# Shaping a minibinder for a WbuC-family cupin

The target is a cupin fold metalloprotein of the WbuC family from *Atopomonas hussainii*. The site spans a helical stretch near its C-terminus, neighbouring loops and a patch of strands.

Target sequence: MPVQLLEPALLAELQAQAASNPRGRQHHNLHAMDEPCHRLLVVLTSDTYIAPHAHFSASKAETLLALRGRVGLTLWSADGQVQQRVLLSPEGTLGVDVPPEQFHSLIALDAQCLIFECKAGPYVPLAEHEFAHWAPREGEAGVGEFLAAECAAFAEVLDA

Starting minibinder, 94 residues: SILRRIKELAEEAKRASPEERRRLAEEIEKLIERAEEEGKLSPLRAEVLLVLAKEALNRPPYKVIFELMKSPIEAAMEGGVNNRNIGNYPPYPI

Structure prediction before any mutation:
Amino acid sequence: MPVQLLEPALLAELQAQAASNPRGRQHHNLHAMDEPCHRLLVVLTSDTYIAPHAHFSASKAETLLALRGRVGLTLWSADGQVQQRVLLSPEGTLGVDVPPEQFHSLIALDAQCLIFECKAGPYVPLAEHEFAHWAPREGEAGVGEFLAAECAAFAEVLDA
Amino acid sequence: SILRRIKELAEEAKRASPEERRRLAEEIEKLIERAEEEGKLSPLRAEVLLVLAKEALNRPPYKVIFELMKSPIEAAMEGGVNNRNIGNYPPYPI
């Protein structure tokens, strides 16, 4: 496996690609999809919508670090009640370790944010029950309202 | 540009009286709609910004809400390059 350096030029390219990506974000994997240890970068933008979800496999805990910008993390109950909102940033709460079965969502609170994610492989698509049934999927009606509500809720977190 | 104008009004609204803030929010909403019509804001960004402009009138912390409105605008002002896979591995398909 090649040594992969996370150089400034790579990060700049990922930010540029995220700006024009129709999904409003840019992934960069440091691993093959069948590897036992997944490590990836994600550039988030204001257009990023990651449907609230949980990983149900006991091996699928994931660690997220905010390397750039402010990321709003919301922890949800399975039926859609907010348990906690956490502001992630390089200068504050740096990251989170999310256990299996914990529903969570992320939003960018700056124009662009960069996160590092580590989790167990191999890649397995989310099952239907791993998506929050009370929230829209990517591309569905209601995404804009969901994002705006989350952003407004994080305005309260920032003001506190 | 229209995006820069929206940012300027949002910054002004942070310091405005309640009456002036309402007037500024109404102007901001009109500019957001025009910017979307002109293709300068995605439908998603425009929807988020419109809701935030209304939320800022209805509850504190309006100054923080107007500040957060700058993020989608700044994202919209940034240029992109060709989308290509530059890593050694394919990206996540989600």

All structures and outcomes here are computed predictions, plausible but unconfirmed by measurement. Each trial mutates the running best, initially the starting binder, and is compared with it.

## The helical face and the binder's tail

Val51, in binder helix 3, rests against target Ala148. Is V51W predicted to help or harm binding? It harms it greatly, and the variant has no reliable bound pose. The bulky indole probably cannot fit where the two helices meet.

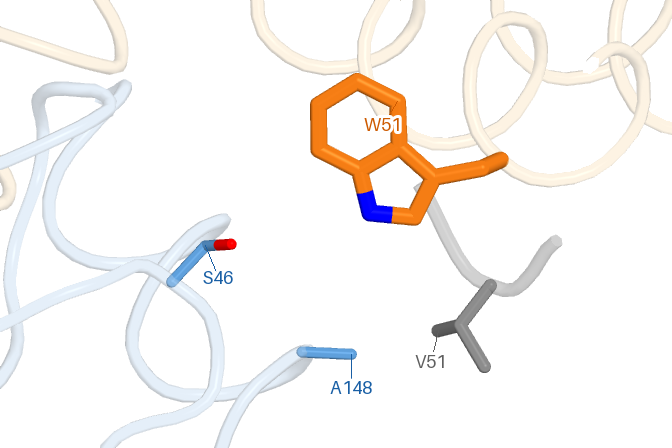
V51W near target Ser46 and Ala148, with the old side chain gray, the new one orange and target residues blue. Only one of the repeated predictions is pictured each time, with dashes for its possible hydrogen bonds; the text goes by what most predictions agree on, which may be fewer bonds.

Tyr89, in the binder's tail loop, lies against target Asn29, Leu30, His31 and Ala32. What is the computed verdict on Y89L: a help, a hindrance or neither? Neither, really, so it is not kept. The pose shifts, and Leu89 meets target Pro22 and Arg23. Binder Arg84 and Ile86 lose contacts while Glu47 and Ile94 gain others, suggesting that the tail has comparable alternative placements.

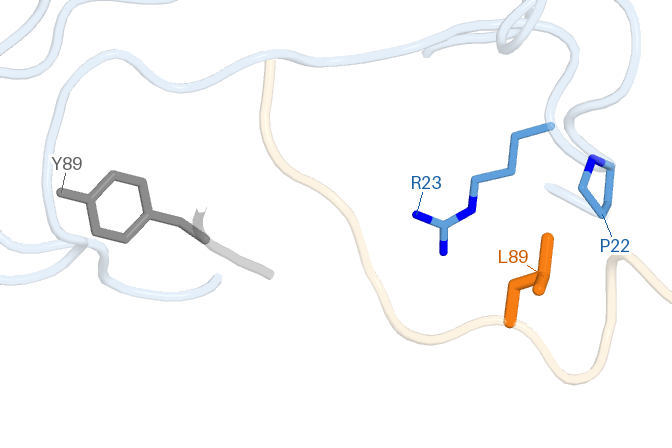
Y89L with target Pro22 and Arg23.

Binder Glu47, in helix 3, touches target Gly144 near the like-charged Glu145. Binder Pro61, in the following loop, touches target Ala155, Glu156 and Asp159. How does E47W+P61Y affect the predicted favourability of binding? It goes down sharply, leaving no dependable pose. Either aromatic ring might crowd the target's helix, but their effects cannot be separated.

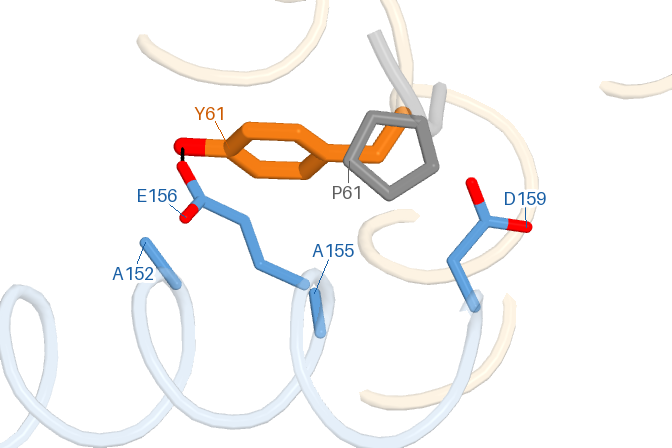
P61Y with target Ala152, Ala155, Glu156 and Asp159.

Glu74, in binder helix 4, grazes target Ala111, while Asn88 in the tail hydrogen-bonds to target Gln4. Would E74V+N88L be a gain or a loss for modelled binding? A large loss, with no trustworthy placement of the binder. Leucine's side chain cannot hydrogen-bond and valine is a poorer helix former than glutamate, so either could contribute.

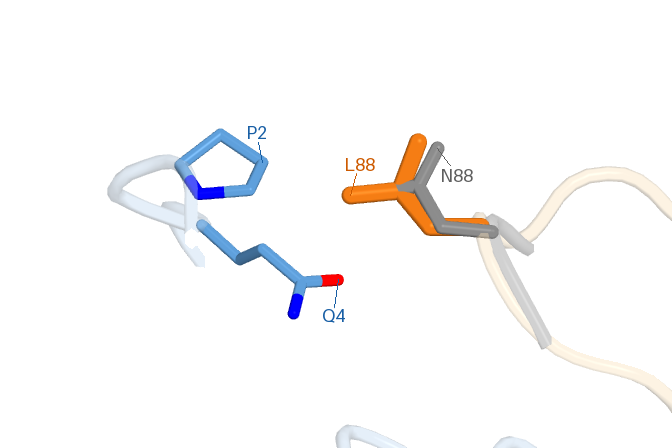
N88L with target Pro2 and Gln4.

## Around target Asp47 and Gln112

Arg45, in binder helix 3, forms a salt bridge with target Asp47, and binder Tyr89 lies along target Asn29 to Ala32. Is predicted binding diminished in the R45E+Y89F variant? Yes, severely, and no convincing pose emerges. Glutamate probably turns attraction to Asp47 into repulsion, though losing the tyrosine hydroxyl may also matter.

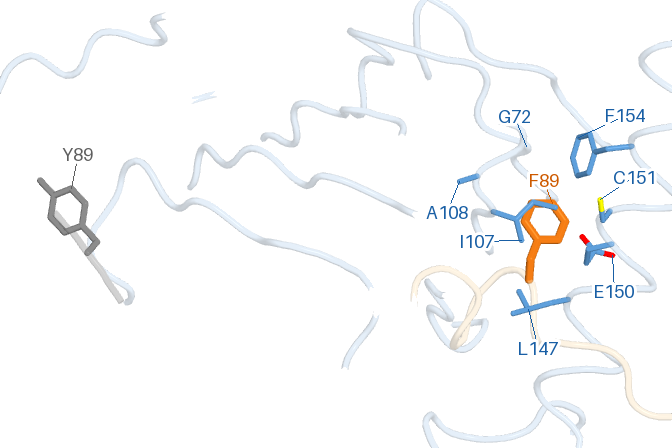
Y89F overlaid on the earlier pose, with target residues including Ile107, Leu147, Cys151 and Phe154.

Binder Arg45 also presses against target Asp47 as it pairs with that charge. Does R45I alone help or harm computed binding? It harms it badly, and the binder's position becomes uncertain. Isoleucine offers nonpolar bulk but no charge, which suggests that this spot needs arginine's reach and salt bridge.

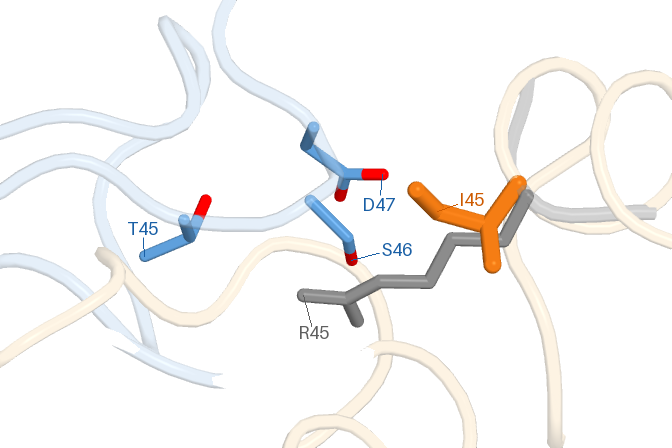
R45I with target Thr45, Ser46 and Asp47.

Glu78, in binder helix 4, hydrogen-bonds to target Gln112. Is E78S expected to be a help, a hindrance or neither? Neither, and the running best stands. The shorter serine makes no lasting target contact. The original bond seems dispensable, perhaps because water can satisfy both partners.

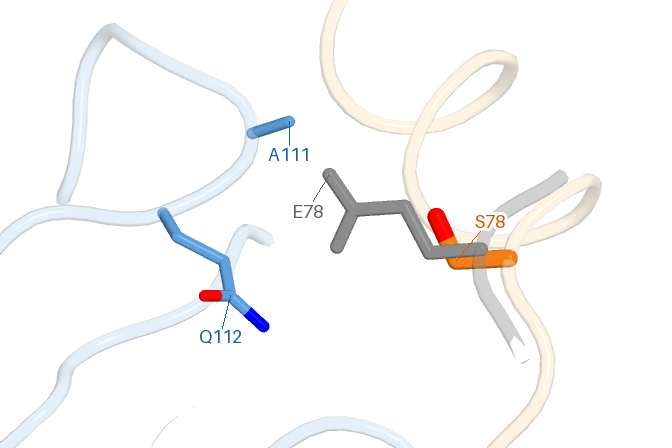
E78S with target Ala111 and Gln112.

Binder Arg45 pairs with target Asp47, and binder Glu74 only brushes target Ala111. What does R45Q+E74P do to the computed favourability of binding? It falls steeply, with no reliable pose to inspect. Neutral glutamine cannot form the salt bridge, and proline may disrupt helix 4, so either could be responsible.

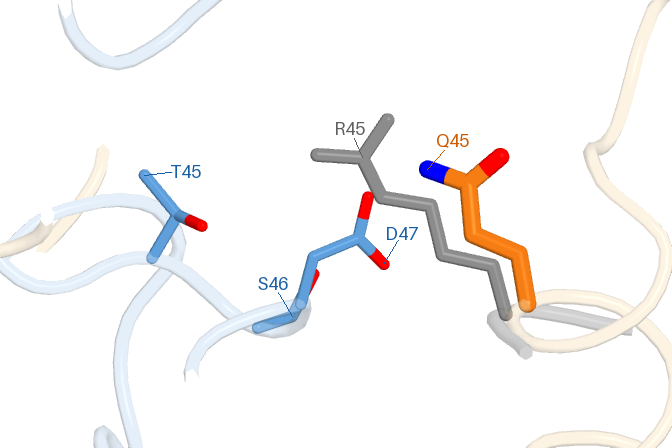
R45Q with target Thr45, Ser46 and Asp47.

Along binder helix 3, Arg45 meets an opposite charge in target Asp47, whereas Glu47 touches target Gly144 near a like charge, Glu145. Would R45Q+E47L be a predicted gain or loss? A heavy loss, and the binder finds no settled position. Any relief of repulsion is plausibly outweighed by the missing salt bridge, although leucine may carry its own cost.

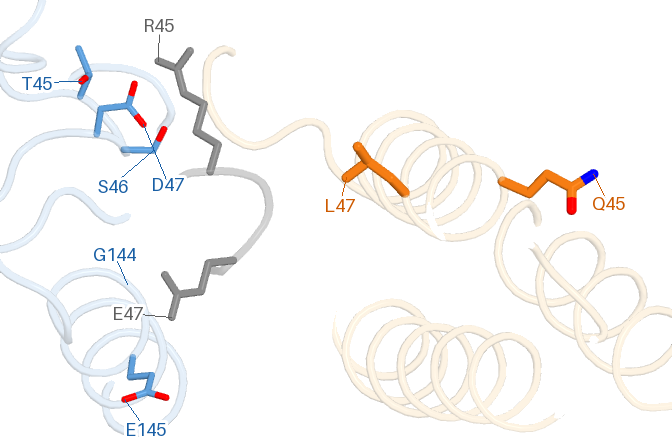
R45Q+E47L with target Thr45, Ser46, Asp47, Gly144 and Glu145.

## Binder helix 4 and its flanking loops

Pro72, in binder helix 4, sits against target Ser46. Is modelled binding diminished by P72R? No, it is enhanced, and this variant becomes the running best. Arg72 keeps the contact and adds a hydrogen bond to the Ser46 backbone. The backbones of binder Tyr92 and Ile94 gain hydrogen bonds to target Arg23 and His27, respectively. Meanwhile, binder Ser71 lets go of target Leu109 and Asp110, and binder Leu44 of target Asp47. The benefit may come from the new bonds, from a more regular helix without proline, or both.

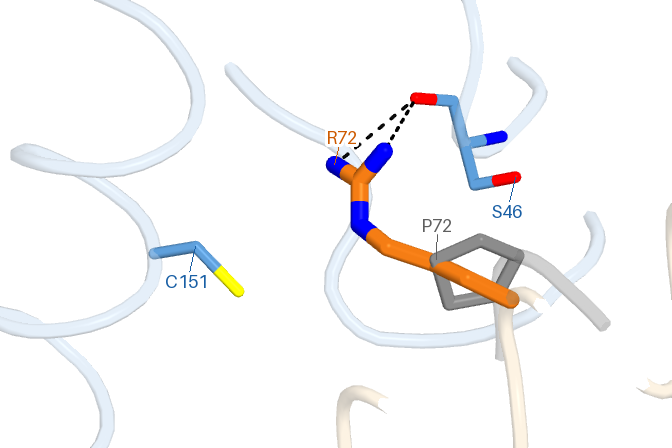
P72R with target Ser46 and Cys151.

Binder Pro61 lies in a loop against target Ala155, Glu156 and Asp159, while Ala75 in helix 4 scarcely reaches target Ser46 and Ala111. Does P61S+A75E help or harm predicted binding? It helps, and both mutations join P72R in the running best. Ser61 keeps proline's neighbours. Glu75 rests on Ala111 and hydrogen-bonds to both the side chain and backbone of Ser46, and the backbone of binder Ile94 gains a bond to target Arg25. Glutamate's longer, polar reach is a likely explanation, but neither mutation is tested alone.

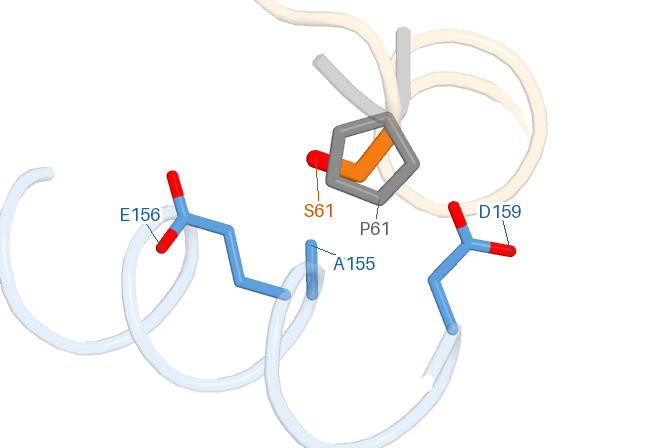
P61S with target Ala155, Glu156 and Asp159.

Tyr92, in the binder's tail, nestles among target His27, Asn29, His31, Met33, Leu40, Lys119 and Tyr123. It hydrogen-bonds to target His38 and, through its backbone, to Arg23. What is the computed verdict on Y92P? Neither help nor hindrance, so tyrosine stays. The pose shifts: Pro92 touches target Arg23 and His27, binder Pro93 loses its bond to Arg23, and binder Ile94 reaches target His53. The contacts do not explain why losing so much packing costs so little.

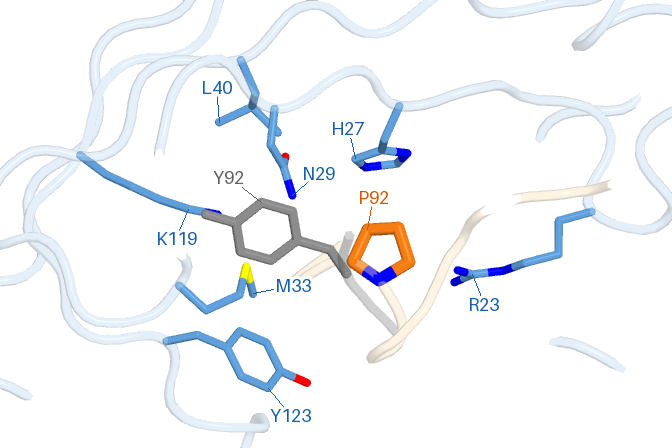
Y92P with target Arg23, His27, Asn29, Met33, Leu40, Lys119 and Tyr123.

## Beside the target's C-terminal helix

Glu67, in binder helix 4, has no consistent partner on the target. How does E67R affect the predicted favourability of binding? It is essentially unaffected, and the mutation is dropped. Arg67 finds no partner either, which may be why reversing the charge matters little. The pose does move, with binder Tyr89 meeting target Arg23 and Glu138, and binder Tyr92 losing interactions with target His31, His38 and Leu40.

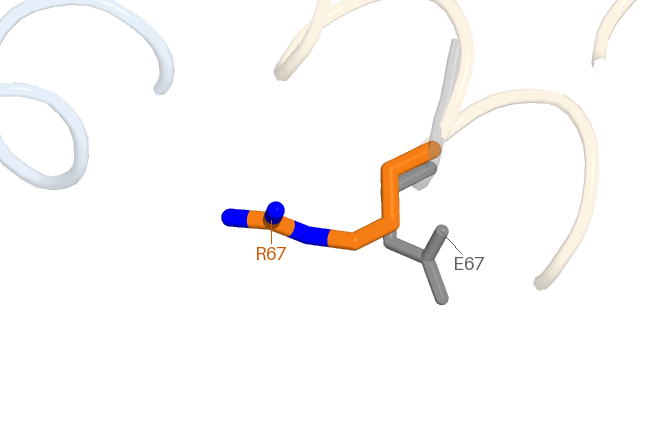
E67R, with no target residue close enough to draw.

Next to the unpartnered Glu67, binder Leu68 leans on target Cys151, Ala155 and Leu158. Would E67R+L68F be a gain or a loss for modelled binding? Neither one, and the running best is unchanged. Arg67 stays unengaged, while Phe68 keeps leucine's contacts and adds target Leu109. The nonpolar patch seems to accept a ring, though any benefit may be offset as binder Leu52 parts from target Ala152 and binder Ile94 loses its bond to target Arg25.

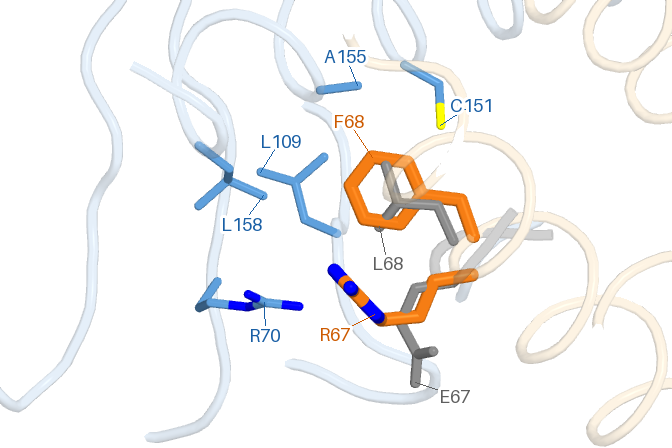
E67R+L68F with target Arg70, Leu109, Cys151, Ala155 and Leu158.

Back in helix 3, binder Val51 still touches target Ala148. Is predicted binding diminished by V51G? No, it is about the same, and valine is retained. Gly51 hardly reaches Ala148. Binder Ser61 gains a hydrogen bond to target Asp159 and binder Ile65 meets target Ala152, while binder Leu44 and Ile94 lose their links to target Leu147 and Arg25, respectively. Taken with V51W, this suggests that the position tolerates a gap much better than extra bulk.

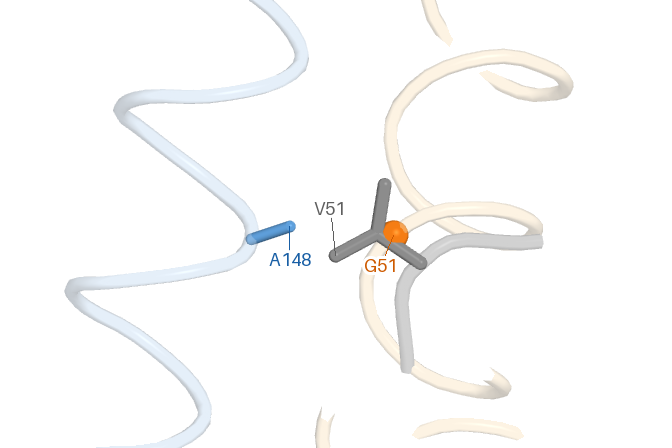
V51G with target Ala148.

## The whole interface

The overall best design is P61S+P72R+A75E, which has a confidently modelled interface and is predicted to be a far better binder than the start.

Final sequence: SILRRIKELAEEAKRASPEERRRLAEEIEKLIERAEEEGKLSPLRAEVLLVLAKEALNRPSYKVIFELMKSRIEEAMEGGVNNRNIGNYPPYPI

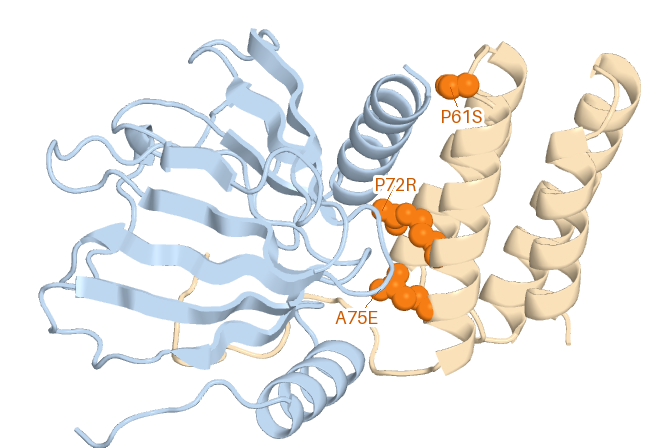
The final complex, with the target pale blue, the binder pale orange and the side chains that differ from the start as orange spheres.

The predictions favor polar partners for the target's Ser46–Asp47 loop: arginine at binder position 45 for the salt bridge, and long hydrogen-bonding side chains at 72 and 75. Arginine at 72 helps on its own, whereas glutamate at 75 is supported only alongside serine at 61.

Along the target's C-terminal helix, the favored design presents nonpolar Leu44, Val48, Leu52, Val64, Ile65 and Leu68, with binder Arg59 pairing with target Glu156. Of these, only position 68 is varied, and it also accepts phenylalanine. The binder's tail makes many contacts, yet neither Tyr89 nor Tyr92 appears individually essential, and the changes tried at 67 and 78 make little difference.

The predictions argue against replacing binder Arg45 or placing a bulky ring at 51. They also disfavor E47W+P61Y and E74V+N88L, although the blame within each pair is unresolved.